Designing a small binder for a Tsukamurella endonuclease domain

A phenylalanine set between two glycines in a loop marks this site on a PD(D/E)XK endonuclease domain-containing protein from Tsukamurella. Every structure and every verdict on binding here comes from computation, with no measurement behind it.

Target sequence: MLAASWFTLRGHEVSWPLEPCRYDLVVNTGVELIRVQVKTTISRSANSWKVYLSTSRQGRTTYEEDEIDQFFIIDGDLTCYRIPLAAVKGLSAVHLSAYGRFRVEGFGNPRRTNEPSDR

The starting binder, a 71-residue miniprotein: HHHYLRLKGENMIFAFGKDLYKFQKKNFGGITLKEAIESFLNSFRSAGIYDPKILKEYEKIFRKAVKEVDQ

Co-folded model of the target and the binder:
């Protein structure tokens, strides 16, 4: 719901698959349809948020271009990232500190200002 | 830009508020209502909504969402 709200608040139309599939959302931006997989992490490792990019169901597999277009990622500070699949293809996990260029405006961390928002 | 956010009905704001608060409770132990409200309102400011009258109405909706979740 949070990822869907993020897109809706920005004026995009969000659709949900009727049955579970490899993507969580379809987002209509007005110019394209984007298949979005949502990931959330609260795992810190090496001074960064670590997020798994493989499926957590039915065995752990990575995603292919015919399945999703991008990840929408929410970290433990409520910072959000939109990472195209091509930027992380073949990786089962990443540290978000290496992907700051894909950071978008988030929901903010209500608890701390000592967790920088620019990672 | 605040064009699309100004068209959203109370039901969408309420649903967003519930989901945000559930996330905060699950992942930010001991979150206060004040902290939860600040996070909720900042989500609109980051999307270009900063009109105090609109944000005040959204806060009212959020407070209802918090009560429902806390029941």
């Amino acid at each position: 719901m949070l990822a869907a709200s993020w897109f809706t608040l920005r004026g995009h139309e969000v659709s949900w698959p009727l049955e579970p599939c490899r993507y969580d959302l379809v987002v209509n931006t007005g110019v394209e349809l984007i298949r979005v997989q949502v990931k959330t992490t609260i795992s810190r490792s090496a001074n960064s948020w670590k997020v798994y990019l493989s499926t957590s169901r039915q065995g752990r597999t990575t995603y292919e271009e015919d399945e999703i277009d991008q990840f929408f990622i929410i970290d433990g500070d409520l910072t959000c990232y939109r990472i195209p699949l091509a930027a992380v293809k073949g990786l089962s996990a990443v540290h978000l500190s290496a992907y700051g260029r894909f950071r978008v405006e988030g929901f903010g961390n209500p608890r701390r200002t000592n967790e920088p928002s620019d990672r | 830009h605040h064009h699309y956010l100004r068209l959203k009905g109370e039901n969408m704001i309420f649903a967003f508020g519930k989901d945000l608060y559930k996330f905060q409770k699950k992942n930010f132990g001991g979150i206060t209502l004040k902290e939860a409200i600040e996070s909720f309102l900042n989500s609109f400011r980051s999307a270009g909504i900063y009109d105090p009258k609109i944000l005040k109405e959204y806060e009212k909706i959020f407070r209802k969402a918090v009560k429902e979740v806390d029941q």

All changes are to the binder, and each design is compared with the running best, initially this starting sequence.

What does F23→H + Q24→K, in helix 1, do? The design is expected to be a weaker binder. F23 lay against target L78, while Q24 had no steady partner. The variant cannot be placed reliably, so blaming histidine's polarity is only a guess.

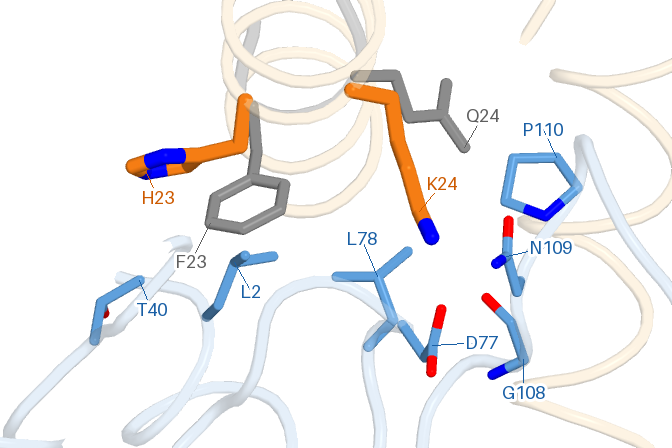
F23→H + Q24→K on the earlier pose near target L78 and P110, with old side chains gray, new ones orange and target residues blue. Throughout, dashed lines are the polar contacts of just the one model drawn; the description keeps to bonds found in a majority of the models.

How does L20→V + E35→V fare? A much weaker binder is expected. L20 grazed target L2, L78 and F107, and E35 formed a salt bridge with target R111. Valine is shorter and uncharged, but with no dependable pose, either change could be responsible.

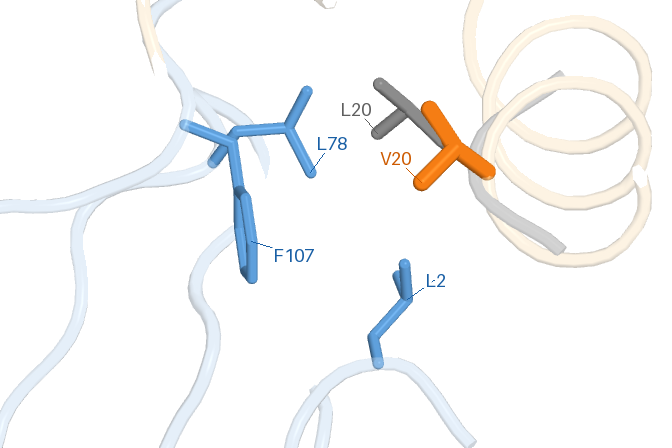
L20→V, overlaid on the earlier pose, with target L2, L78 and F107.

What about A47→K, in helix 2? It is expected to be a far weaker binder. A47 nestled against target L9 and R10, and the variant finds no convincing pose. A long, positive side chain probably suits this snug spot beside an arginine poorly.

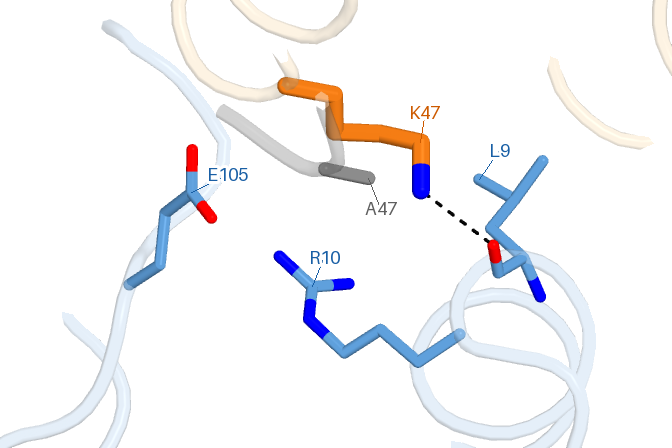
A47→K with target L9, R10 and E105.

What follows from F16→I + F44→Y? Expect a much weaker binder. F16 covered target L2, S5 and F107, and F44 touched target L9. Losing one ring or adding a hydroxyl to the other could disturb this packing, but the uncertain pose cannot say which.

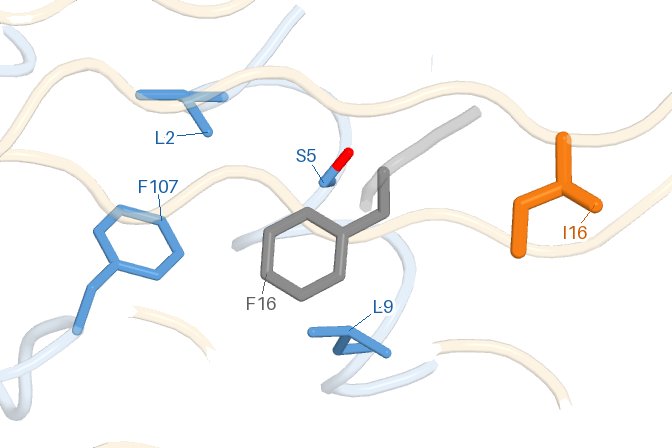
F16→I on the earlier pose, with target L2, S5, L9 and F107.

How does F28→A + E35→L compare? It is expected to be a weaker binder, with no trustworthy pose. The design gives up both a loop ring that rested on target L78 and P110 and the charge that paired with target R111, so their effects cannot be separated.

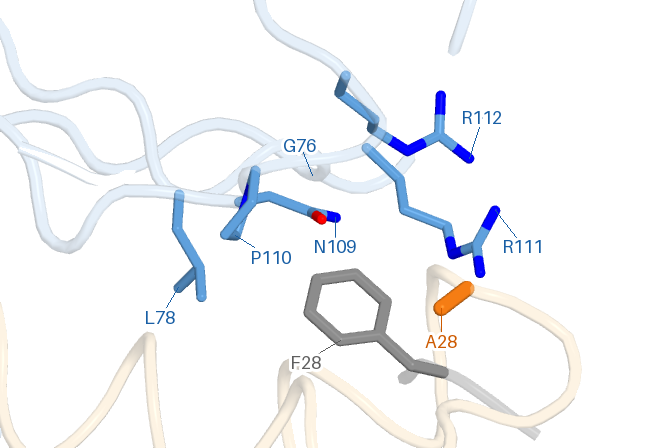
F28→A with target L78, P110 and R111.

What happens with L5→V + A47→Y? A weaker binder is expected, and its placement is uncertain. L5, in a loop, had no lasting contact, so suspicion falls on the bulky tyrosine beside target L9 and R10, though this pair cannot establish that.

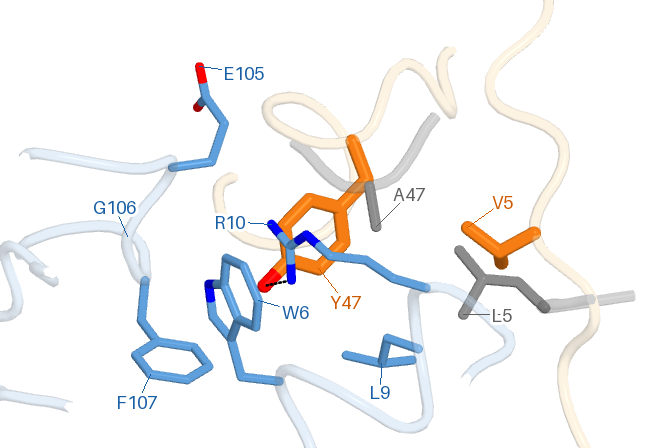
L5→V + A47→Y with target L9, R10 and E105.

What does M12→F + S46→N bring? This is expected to be a much stronger binder, and it becomes the running best. M12 touched only target T8, whereas F12 spans target S5, T8 and L9. S46 hydrogen-bonded to target R10; N46 does so through its backbone and also bonds to the backbone of target G106. Nearby, binder S43 gains a bond to the backbone of target G108 as binder S39 loses one to target F107. Broader packing and the new bonds may both help.

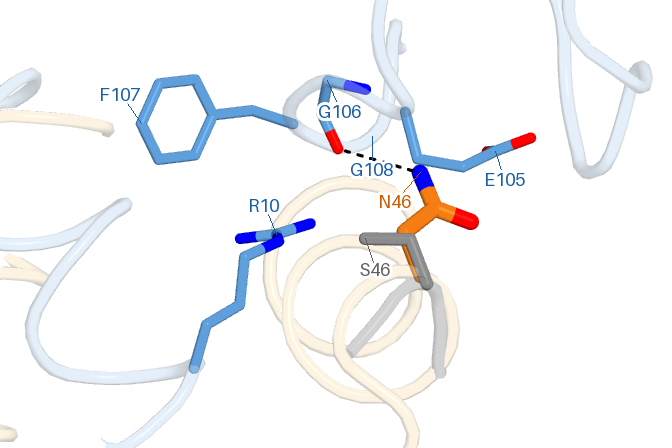
S46→N with target R10, E105 and G106.

How does S43→T, in helix 2, turn out? The design is expected to be a weaker binder. Threonine still touches target F107 but loses serine's hydrogen bond to the backbone of target G108, and neighboring bonds rearrange. The extra methyl may hinder a close approach to the loop.

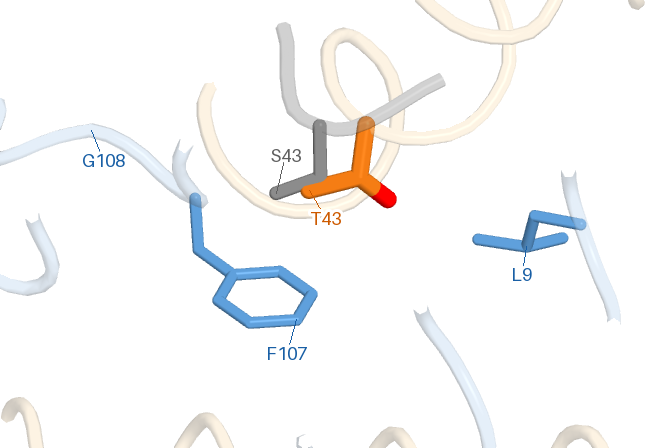
S43→T with target L9, F107 and G108.

What does A47→Y do alone? A far weaker binder is expected. Tyrosine keeps alanine's contacts with target L9 and R10, reaches target E105 and hydrogen-bonds to R10. However, binder N46 loses its bond to R10, and binder F16 leaves L9. The ring seems to gain its contacts at its neighbors' expense.

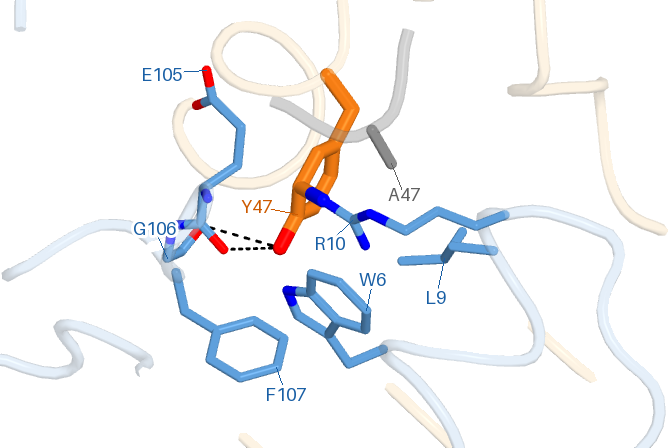
A47→Y with target L9, R10 and E105.

And E35→Q + A47→D? The pair is expected to give a much weaker binder, with no reliable pose. E35 only brushed target P110 and R111 in the running best. Aspartate might seem a match for target R10, but it also puts a charge against target L9. Neither change is isolated.

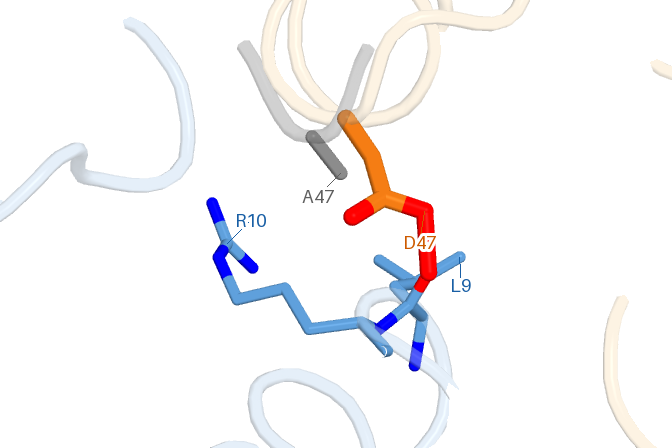
A47→D with target L9 and R10.

Where does R6→V + F16→L lead? It is expected to be a weaker binder. R6 had no regular partner, and V6 just skims target V14. F16 reached target L2, S5, L9 and F107, but leucine retains only S5, making the lost packing the likelier cause.

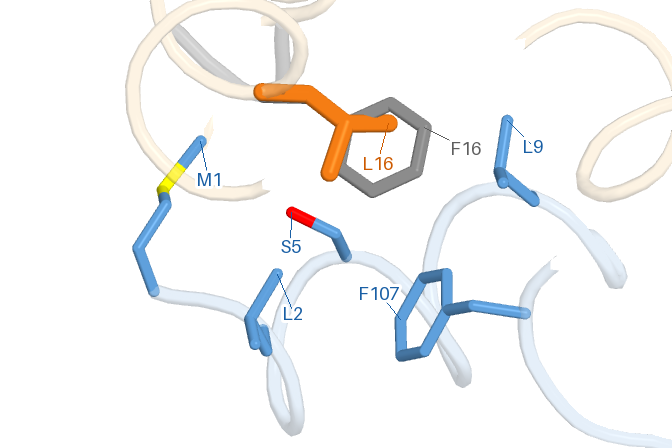
F16→L with target L2, S5, L9 and F107.

What comes of G29→K + F44→A? Expect a far weaker binder, which cannot be positioned with confidence. The backbone of G29 hydrogen-bonded to target R111, and F44 leaned on target L9. Lysine may strain the loop, or alanine may leave a gap.

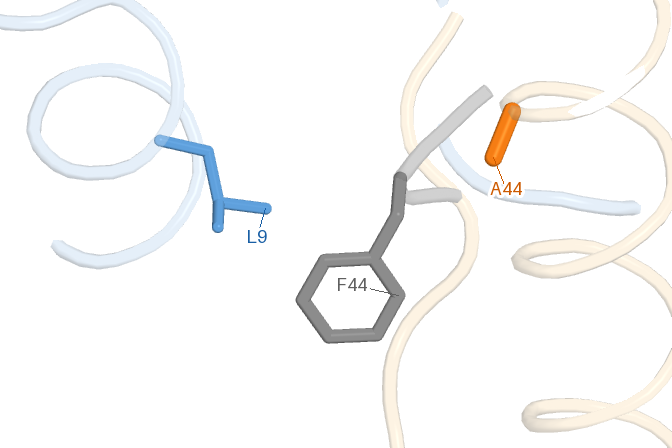
F44→A, laid onto the earlier pose, with target L9.

How does D19→F, in helix 1, perform? The result is expected to be a weaker binder. Aspartate touched target L2 and hydrogen-bonded to the backbone of target M1. Phenylalanine lies against both but cannot make that bond, suggesting that a polar group suits this end of the target chain.

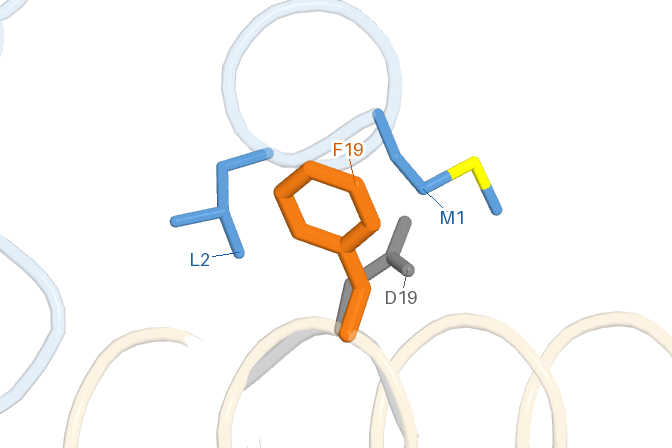
D19→F with target M1 and L2.

What is the effect of F16→V? A much weaker binder is expected. Valine keeps contact with target S5 but lets go of L2, L9 and F107. Together with the isoleucine and leucine designs, this suggests that being hydrophobic is not enough and that the ring's reach matters.

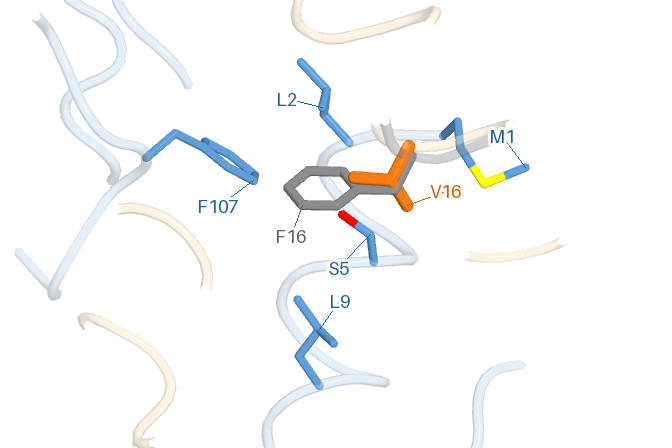
F16→V with target L2, S5, L9 and F107.

What about N27→D, in helix 1? It is expected to be a far weaker binder, with no credible pose. N27 made only glancing contact with target I42 and G76, which does not explain so large an effect. Repulsion from target D75 and D77 is one possibility.

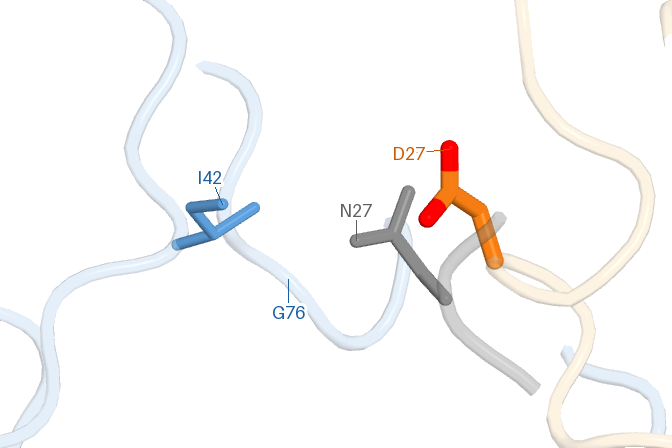
N27→D on the earlier pose, with target I42 and G76.

How does L20→M + F28→W do? A much weaker binder is expected, and its pose is unresolved. L20 sat against target L2, L78 and F107, while F28 fitted among target D77, L78, N109, P110 and R111. Both replacements are hydrophobic, so shape may be the problem at either position.

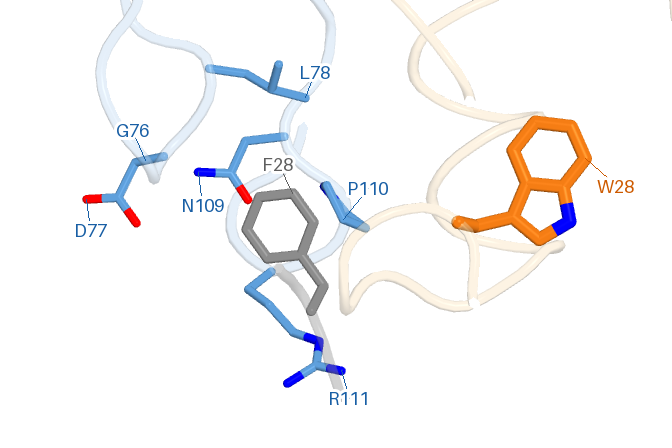
L20→M + F28→W shown at position 28 on the earlier pose, with target D77, L78 and P110.

What does Y50→T, in a loop, do? The design is expected to be a stronger binder and takes over as the running best. Neither tyrosine nor threonine touches the target consistently, so the contacts leave this gain unexplained.

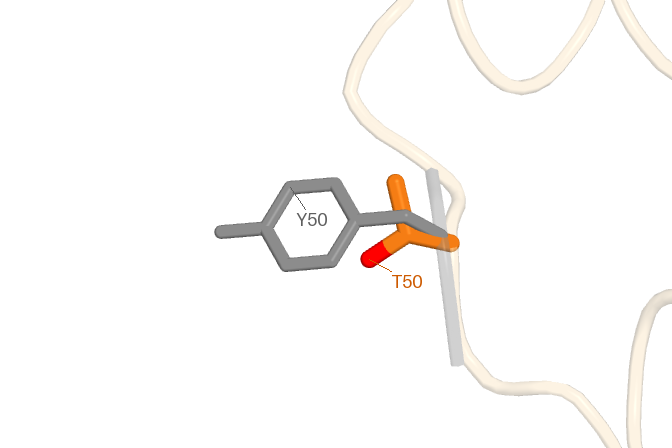
Y50→T, with no target residue near enough to draw.

How does Q24→L, in helix 1, fare? It is expected to be a stronger binder and is carried forward. Glutamine had no steady contact, but leucine settles against target P110, although binder S39 stops packing on target G108. A nonpolar side chain plausibly suits the proline ring better than glutamine or the earlier lysine.

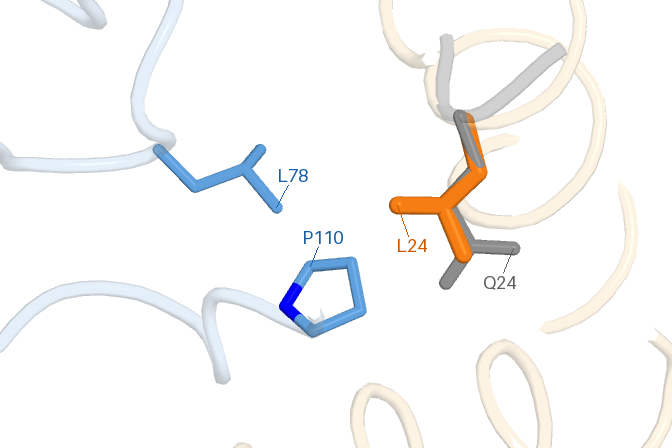
Q24→L with target L78 and P110.

What results from F12→Y + S43→N? Expect a much weaker binder. Y12 keeps target T8 and picks up M1, but leaves S5 and L9. N43 bonds to the backbone of target F107 instead of G108, and binder N46 loses its bond to target G106. Either change could have unsettled the interface.

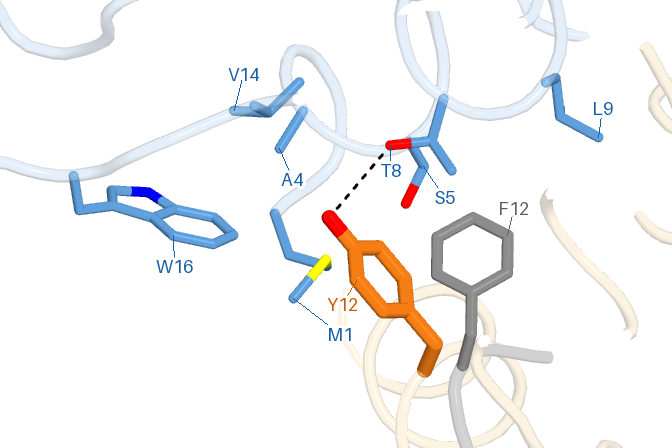
F12→Y with target M1, S5, T8 and L9.

The overall best carries M12→F + Q24→L + S46→N + Y50→T. It has a confidently modelled interface and is expected to be a much stronger binder than the starting design.

Its sequence: HHHYLRLKGENFIFAFGKDLYKFLKKNFGGITLKEAIESFLNSFRNAGITDPKILKEYEKIFRKAVKEVDQ

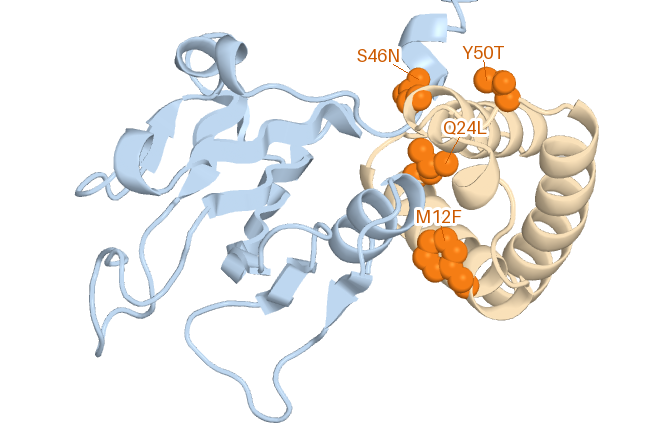
The final complex, with the target pale blue, the binder pale orange and side chains that differ from the start as orange spheres.

The predictions favor a binder that covers two hydrophobic patches on this target. At target L2, S5, T8, L9 and F107, they favor binder F16, with F12 and F44 alongside. At target L78 and P110, they favor binder L24 beside L20, F23 and F28. Of these, only positions 16 and 24 were changed singly, so the evidence for the others is less direct.

Around those patches, the predictions favor compact polar side chains: binder S39, S43 and N46 along the backbone of target G106 to G108, D19 by target M1, and E35 and the G29 backbone at target R111. Binder position 47 does best as a small alanine against target L9 and R10, and threonine is preferred to tyrosine at 50. The changes they advise against are bulk or charge at 47, smaller aliphatic side chains at 16, anything bigger than serine at 43, phenylalanine at 19 and aspartate at 27.